Biochemist: The target is a DUF4160 domain-containing protein, or one domain of it: MPAISMFYGIVIYLYFYDDERHKIPHIHAKYQGEDASVSIANGEILAGDIPLSKLRLVQAWIEIHRDALMADWALAVNGQPPFAIEPLR
The starting binder is a nanobody, numbered sequentially along its chain: QVQLVESGGGLVQPGGSLRLSCAASGFTISDAVATWVRQAPGKGPEWIADIYGGDVYYRDDSTKGRFTISRDNAKNTLYLQMTSLKPEDTALYYCTALAERDSGGLSVGRYRGPGTQVTVSS

Co-folded model of the target and the binder:
Amino acid sequence: MPAISMFYGIVIYLYFYDDERHKIPHIHAKYQGEDASVSIANGEILAGDIPLSKLRLVQAWIEIHRDALMADWALAVNGQPPFAIEPLR
Amino acid sequence: QVQLVESGGGLVQPGGSLRLSCAASGFTISDAVATWVRQAPGKGPEWIADIYGGDVYYRDDSTKGRFTISRDNAKNTLYLQMTSLKPEDTALYYCTALAERDSGGLSVGRYRGPGTQVTVSS
């Protein structure tokens, strides 16, 4: 699954064709073996878990980059490579 | 200077095998999400696989079971082992790296090599 950003030990991934599991646009945040699916629209966990402090960083990053993330989601669900997004600063 | 240089491409018959290499310099490949991408003539880029730490991910639909990504940290080199090659695997293959560059976690570099051509032809 393509990685689109990395910050504070967190890697943000999109799966190709991932609208079949969850129809809500989402990303996957991975931290030290933990994995969470997080909604792009509102930052809520759809599946999995990561430490709360890391989840809050992901949620802030989503707020900043929501439009870019929606564009990447559209690419990934059609099997096209998403582009990288600037990390949380 | 950050650099990625691919090698190992060439002309191969269908059913053949190739191992591609991506030598990294100016950064440590194991600190990055290291990725193989290909681009066939007249098509957009196609993500194949990535590796970060102990985690490896593959595209399931076009290369499943035929391609293996790996990394040699001592040589600072990423590999793609390709088997059972088909004419539709003909493409420019390149590696990318996505990494945090400093201890503040505020810089990211996305780096790409020039690629190595793979041509599968009977």
């Amino acid at each position: 699954m393509p990685a689109i950003s990395m910050f504070y030990g967190i890697v943000i991934y999109l799966y190709f064709y991932d609208d079949e599991r969850h129809k809500i646009p989402h990303i996957h945040a991975k931290y030290q073996g933990e994995d969470a699916s997080v909604s792009i629209a509102n930052g809520e966990i759809l599946a999995g878990d990561i430490p709360l402090s890391k989840l809050r960083l992901v949620q802030a990053w989503i707020e900043i980059h929501r439009d870019a993330l929606m564009a990447d989601w559209a690419l990934a669900v059609n099997g096209q490579p998403p582009f990288a997004i600037e990390p949380l600063r | 200077q950050v650099q990625l240089v691919e090698s190992g491409g060439g002309l191969v018959q269908p059913g053949g095998s190739l191992r591609l290499s991506c030598a990294a310099s100016g950064f440590t490949i194991s600190d990055a999400v290291a990725t193989w991408v290909r681009q066939a003539p007249g098509k957009g880029p196609e993500w194949i696989a990535d590796i970060y730490g102990g985690d490896v991910y593959y595209r399931d639909d076009s290369t499943k079971g035929r391609f293996t990504i790996s990394r040699d940290n001592a040589k600072n080199t990423l590999y793609l082992q390709m088997t059972s090659l088909k004419p539709e695997d003909t493409a420019l293959y390149y590696c990318t790296a996505l990494a945090e560059r400093d201890s503040g976690g505020l810089s990211v570099g996305r780096y790409r090599g020039p690629g190595t051509q793979v041509t599968v032809s009977s």
Where do they meet?

Structural biologist: The nanobody covers the target's N-terminal stretch, M1 to M6, strand residues V11 and K30, and loop residues including P87 and R89. All structures and binding effects here are predictions, not experimental findings. Each mutant is compared with the reference, the best design so far.

Biochemist: What does R110Q do in CDR3?

Structural biologist: Predicted binding is improved, and this becomes the reference. Arginine hydrogen-bonds to the backbone of target A3, whereas the shorter, neutral glutamine rests against target A84, perhaps an easier fit.

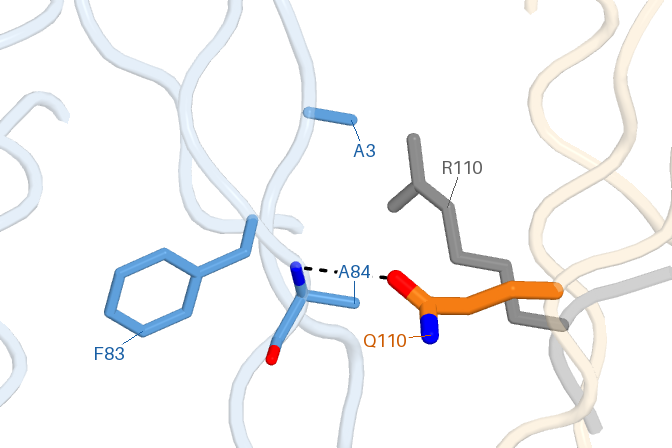
R110Q near target A3, F83 and A84, with the old side chain gray, the new one orange and target residues blue. In every panel, a dashed line is a polar contact in that particular model; the text goes by what most predictions agree on, which may be fewer bonds.

Biochemist: And R59Y in CDR2?

Structural biologist: Predicted affinity falls. Hydrogen bonds to target Y17 and the G79 backbone give way to packing and a backbone hydrogen bond at target M1. Binder D55 also loses its salt bridge to target K30, though which change matters is unclear.

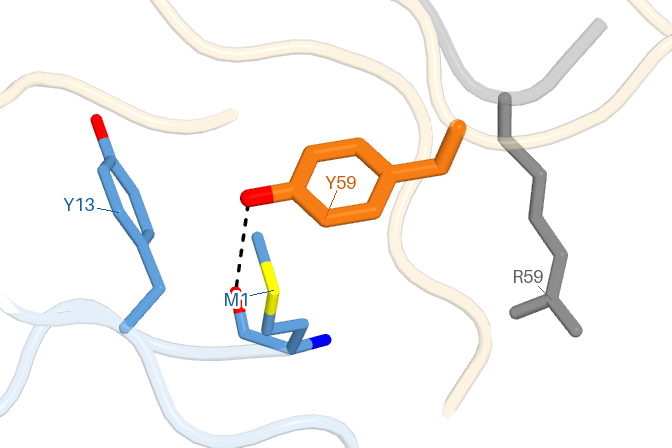
R59Y near target M1 and Y13, with the old binder laid onto the new pose.

Biochemist: What about S107D in CDR3?

Structural biologist: It is predicted to be strongly deleterious. Neither side chain holds a steady contact, so contacts explain little. Repulsion from nearby target E86 is one possibility.

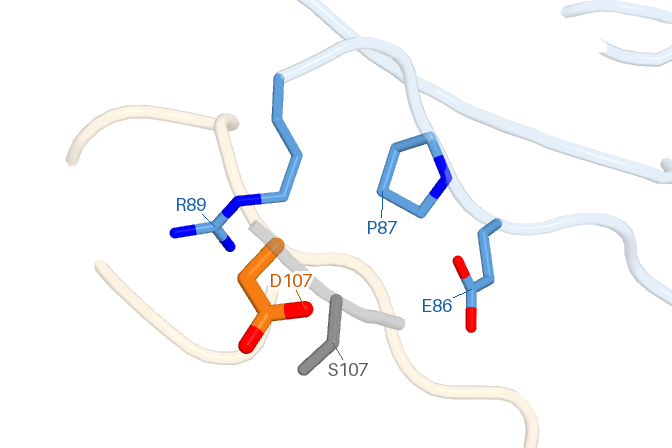
S107D near target E86, P87 and R89.

Biochemist: Suppose A34S in CDR1 comes with D55T in CDR2 and S107Y?

Structural biologist: Predicted binding is greatly reduced, with no reliable placement of the nanobody. Threonine cannot keep aspartate's salt bridge to target K30, but any of the substitutions could be responsible.

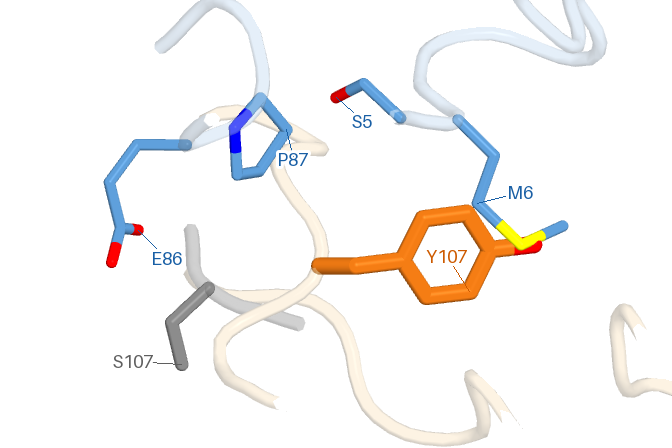
S107Y laid onto the earlier pose, near target S5, M6, E86 and P87.

Biochemist: How do D50F and Y52W in CDR2 fare with Q110Y?

Structural biologist: Predicted affinity falls steeply, and the pose is again uncertain. In the reference, binder Y52 lies against target M6 and V11, and binder D50 grazes target Y13 and the N-terminus. Larger rings may crowd this surface.

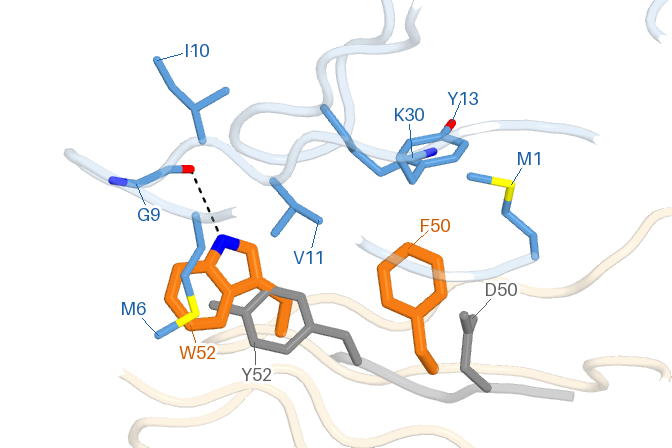
Y52W and D50F near target M1, M6, V11 and Y13.

Biochemist: And V33I alone, in CDR1?

Structural biologist: Predicted binding is sharply reduced. Valine sits against target A3 and V11, and with one extra methylene no convincing complex emerges, suggesting little spare room.

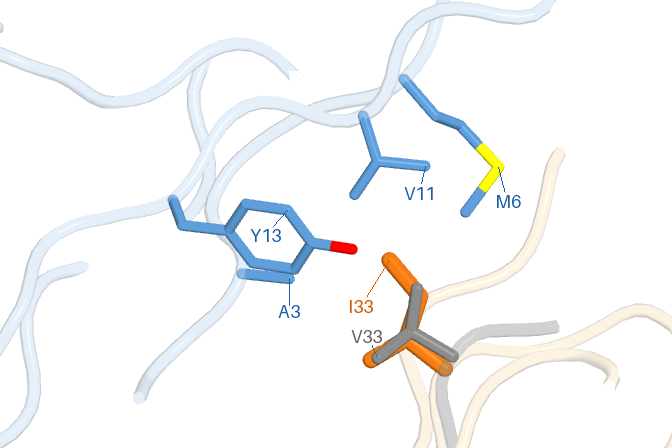
V33I near target A3, M6, V11 and Y13.

Biochemist: What of D31Y, Y52I, R59S and G105I, spanning all three CDRs?

Structural biologist: Together they are predicted to be deleterious. Binder I52 keeps target V11 but exchanges M6 for Y13, and serine loses arginine's hydrogen bonds. Binder position 31 still only brushes target M6, while 105 stays unengaged.

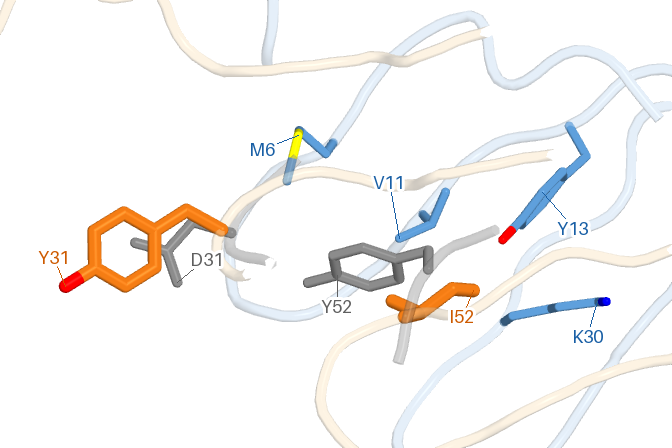
Y52I and D31Y near target M6, V11 and Y13.

Biochemist: What happens with D50Y, Y52V and, in CDR3, L106E?

Structural biologist: Predicted affinity falls a long way. No dependable pose shows whether glutamate reaches target R89, which leucine skims. Added bulk at binder 50 or losing the ring against target M6 and V11 might contribute.

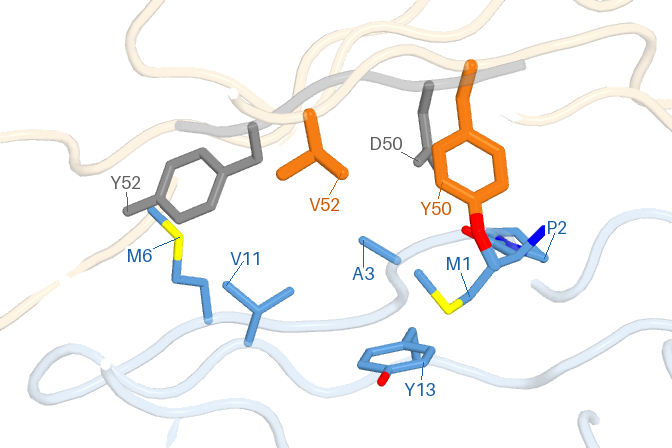
D50Y and Y52V near target A3, M6, V11 and Y13.

Biochemist: And Q110Y by itself?

Structural biologist: Predicted binding is reduced. Tyrosine scarcely reaches target A84, where glutamine packs, and binder R59 loses its hydrogen bonds. A rigid ring seems to fit less well here.

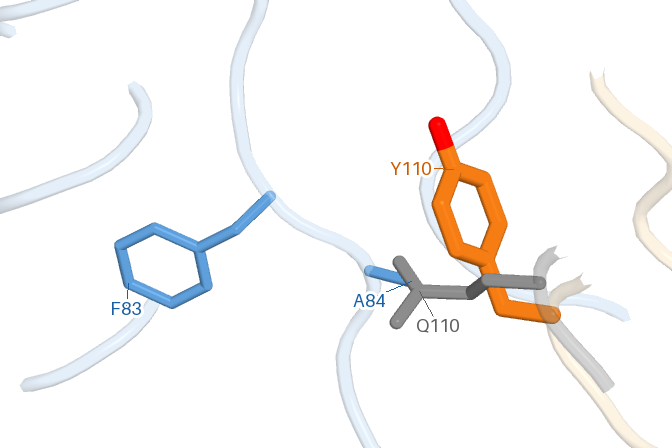
Q110Y near target F83 and A84.

Biochemist: How about Y57L in CDR2, with E100R and L106V in CDR3?

Structural biologist: Predicted binding is essentially unchanged, so the reference stays. In a shifted pose, leucine touches target K30 without tyrosine's hydrogen bond, arginine meets target P87 instead of M6, and valine settles against target R89. Binder D50 gains a hydrogen bond to target Y13 while binder D55 loses its salt bridge, so gains and losses may cancel.

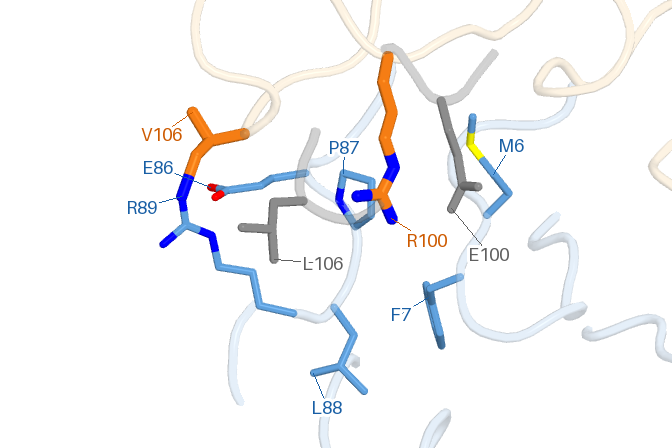
E100R and L106V near target M6, P87 and R89.

Biochemist: And Y57M with L106S and V108R in CDR3?

Structural biologist: Predicted affinity falls. Methionine lies against target Y13 and Y15 but lacks the hydrogen bond to K30. Neither new CDR3 side chain holds the target, so valine's nonpolar contact with target P87 goes unreplaced.

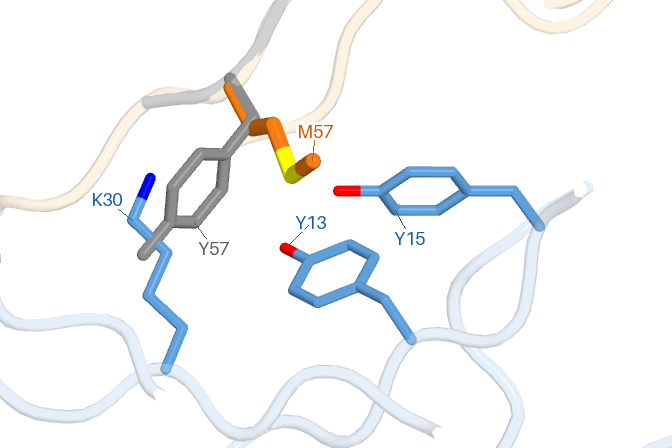
Y57M near target Y13, Y15 and K30, with the old binder laid onto the new pose.

Biochemist: What does R59T do?

Structural biologist: It is predicted to be about neutral and is not kept. Threonine touches target M1, giving up the bonds to target Y17 and G79, and binder D55's salt bridge disappears. R59Y shares those losses, so its penalty may owe more to the ring's bulk.

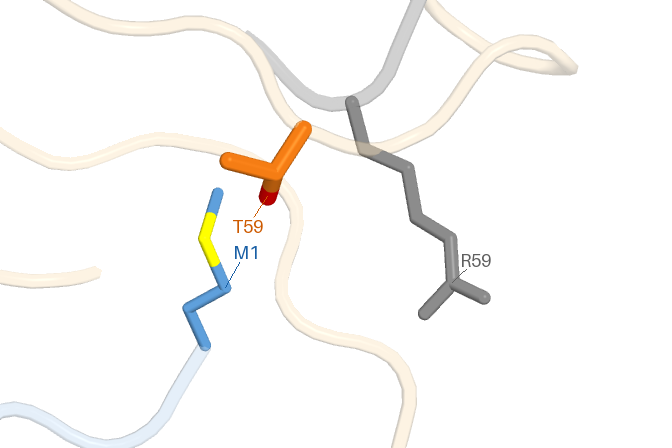
R59T near target M1, with the old binder laid onto the new pose.

Biochemist: And D50M?

Structural biologist: Predicted binding is reduced. Methionine packs against target Y13 and K30, where aspartate makes only glancing contacts, but the pose shifts and the binder's framework loses target P2, F16 and P81. A local gain apparently costs packing elsewhere.

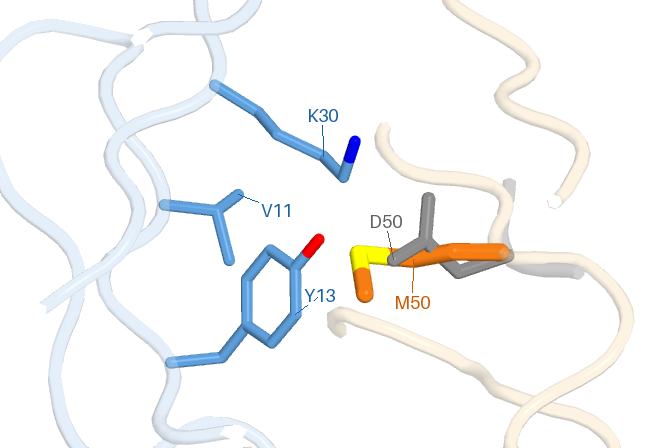
D50M near target V11, Y13 and K30, with the old binder laid onto the new pose.

Biochemist: What comes of D55E, E100Y, S107Y and V108N?

Structural biologist: The set is predicted to be deleterious. Binder Y100 keeps target M6 and adds P87, which asparagine also touches, while binder Y107 finds no partner. Glutamate loses the salt bridge to target K30 despite retaining the charge. Their separate effects are unresolved.

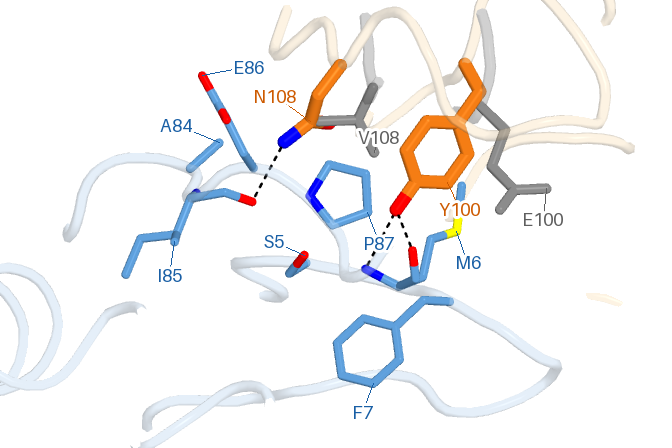
E100Y and V108N near target M6, E86 and P87.

Biochemist: And D55Q with L98T, E100F and Q110S in CDR3?

Structural biologist: Predicted affinity falls, and the nanobody docks differently. Threonine gives up leucine's packing along target A3, I4 and S5, and serine meets target M1 instead of A84. Glutamine leaves target K30 for Q32 and G33. Phenylalanine covers target S5 and M6, seemingly without compensating.

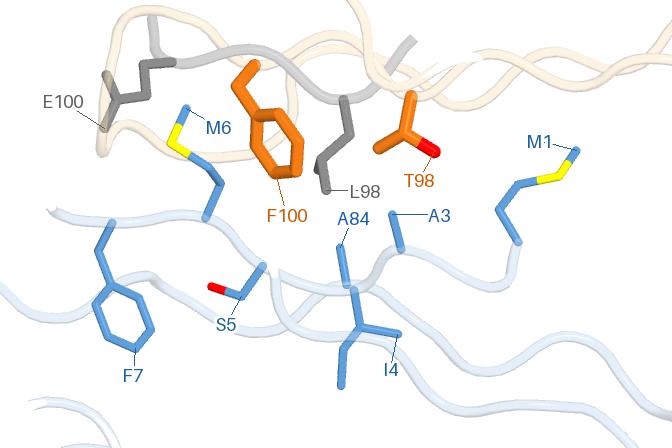
E100F and L98T near target A3, I4, S5 and M6.

Biochemist: What about D31E, Y57D, E100Y and L106Y?

Structural biologist: Predicted affinity rises greatly, making this mutant the reference. The pose shifts, and binder D57 forms a salt bridge with target K30 in place of a hydrogen bond. Binder Y100 adds a bond to the target's M6 backbone and packing on P87, while binder Y106 lies against target R89 and hydrogen-bonds to it. Binder E31 remains peripheral. Tyrosine's ring and hydroxyl plausibly suit these partly polar surfaces, but no substitution earns the credit alone, and E100Y also appears in a losing mutant.

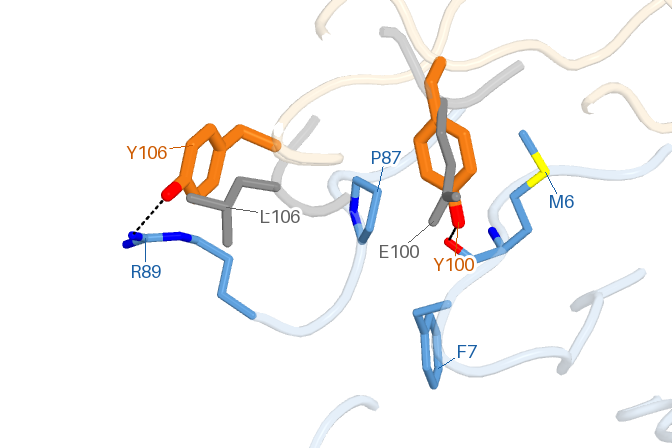
E100Y and L106Y near target M6, P87 and R89.

Biochemist: From there, how do D50M, Y52T and L98I fare?

Structural biologist: Predicted binding is severely reduced. Methionine trades a hydrogen bond to target Y13 for contact with M1 and K30. Threonine hardly reaches target V11, and isoleucine loses target M6. Thinner packing over this hydrophobic patch may contribute.

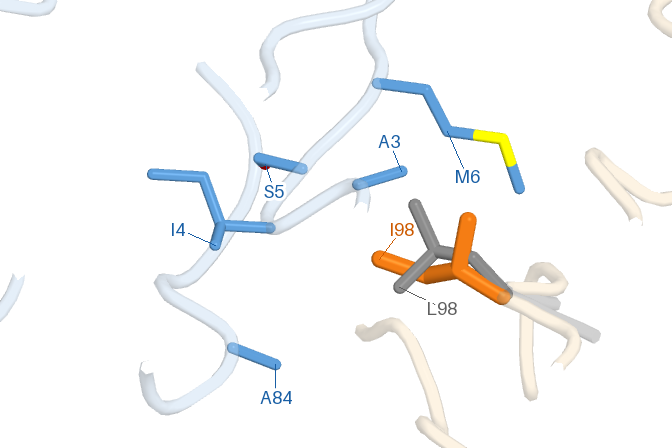
L98I near target A3, I4, S5 and M6.

Biochemist: And D55Y with S107H and G109A in CDR3?

Structural biologist: They are predicted to be beneficial and join the reference. Tyrosine replaces a backbone hydrogen bond at target G33 with packing across Q32 and G33. Histidine hydrogen-bonds to target E86, whereas serine only grazes P87. Alanine has no steady contact, though binder T35 and V37 now meet target P2. The gain belongs to the set.

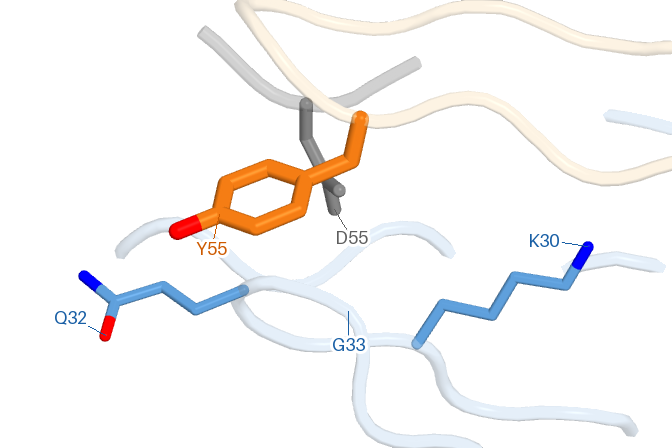
D55Y near target K30, Q32 and G33.

Biochemist: What do Y55E, H107A, A109T and Q110R do?

Structural biologist: Predicted affinity falls sharply. Glutamate still reaches target Q32 and G33, and threonine stays unengaged, but alanine cannot bond to target E86. Arginine keeps backbone bonds to target A3 and P82 while losing glutamine's bond to A84 and its packing on M1, F83 and A84. That fits the earlier preference for glutamine.

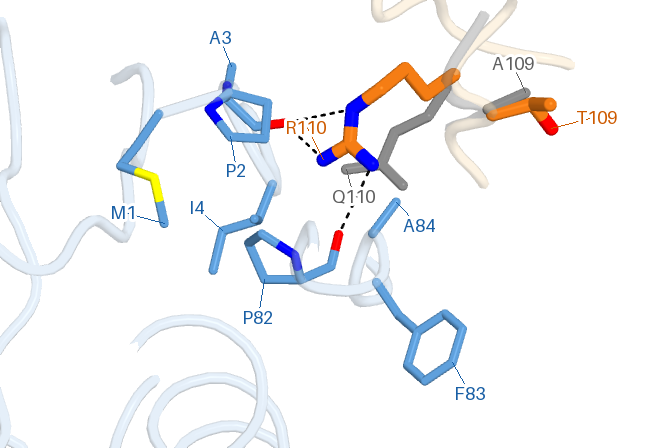
Q110R and A109T near target M1, A3, P82, F83 and A84.

Biochemist: Which design is best overall?

Structural biologist: The one carrying D31E, D55Y, Y57D, E100Y, L106Y, S107H, G109A and R110Q, whose predicted binding is greatly improved over the start: QVQLVESGGGLVQPGGSLRLSCAASGFTISEAVATWVRQAPGKGPEWIADIYGGYVDYRDDSTKGRFTISRDNAKNTLYLQMTSLKPEDTALYYCTALAYRDSGGYHVAQYRGPGTQVTVSS

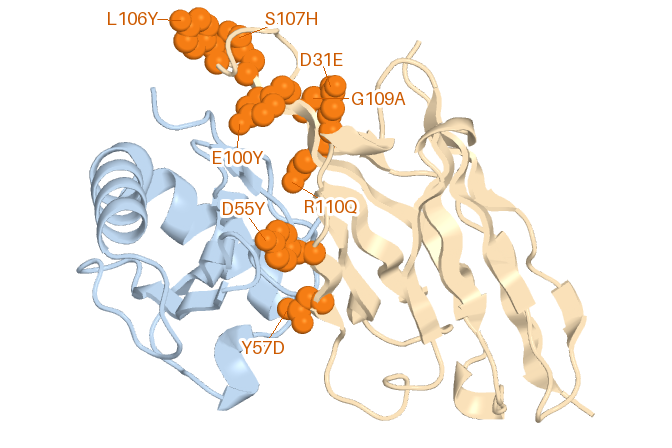
The final complex, with the target pale blue, the binder pale orange and side chains that differ from the start as orange spheres.

Biochemist: So what does this target want from a binder?

Structural biologist: The predictions favor closely fitted packing over target A3 to M6 and V11, supplied by binder V33, Y52 and L98. They favor aspartates at binder 50 and 57 facing target K30, although 57 also lies near the like charge of target D35. At binder 110 they prefer glutamine, whose amide bonds to the target backbone.

Around that core they favor tyrosines at binder 55, 100 and 106, against target Q32, M6 and R89 respectively, valine at 108 against target P87, and histidine at 107 for target E86, though this evidence comes from combined substitutions. They disfavor extra bulk at binder 33, large hydrophobic residues at 50, tyrosine at 59 or 110, and aspartate at 107.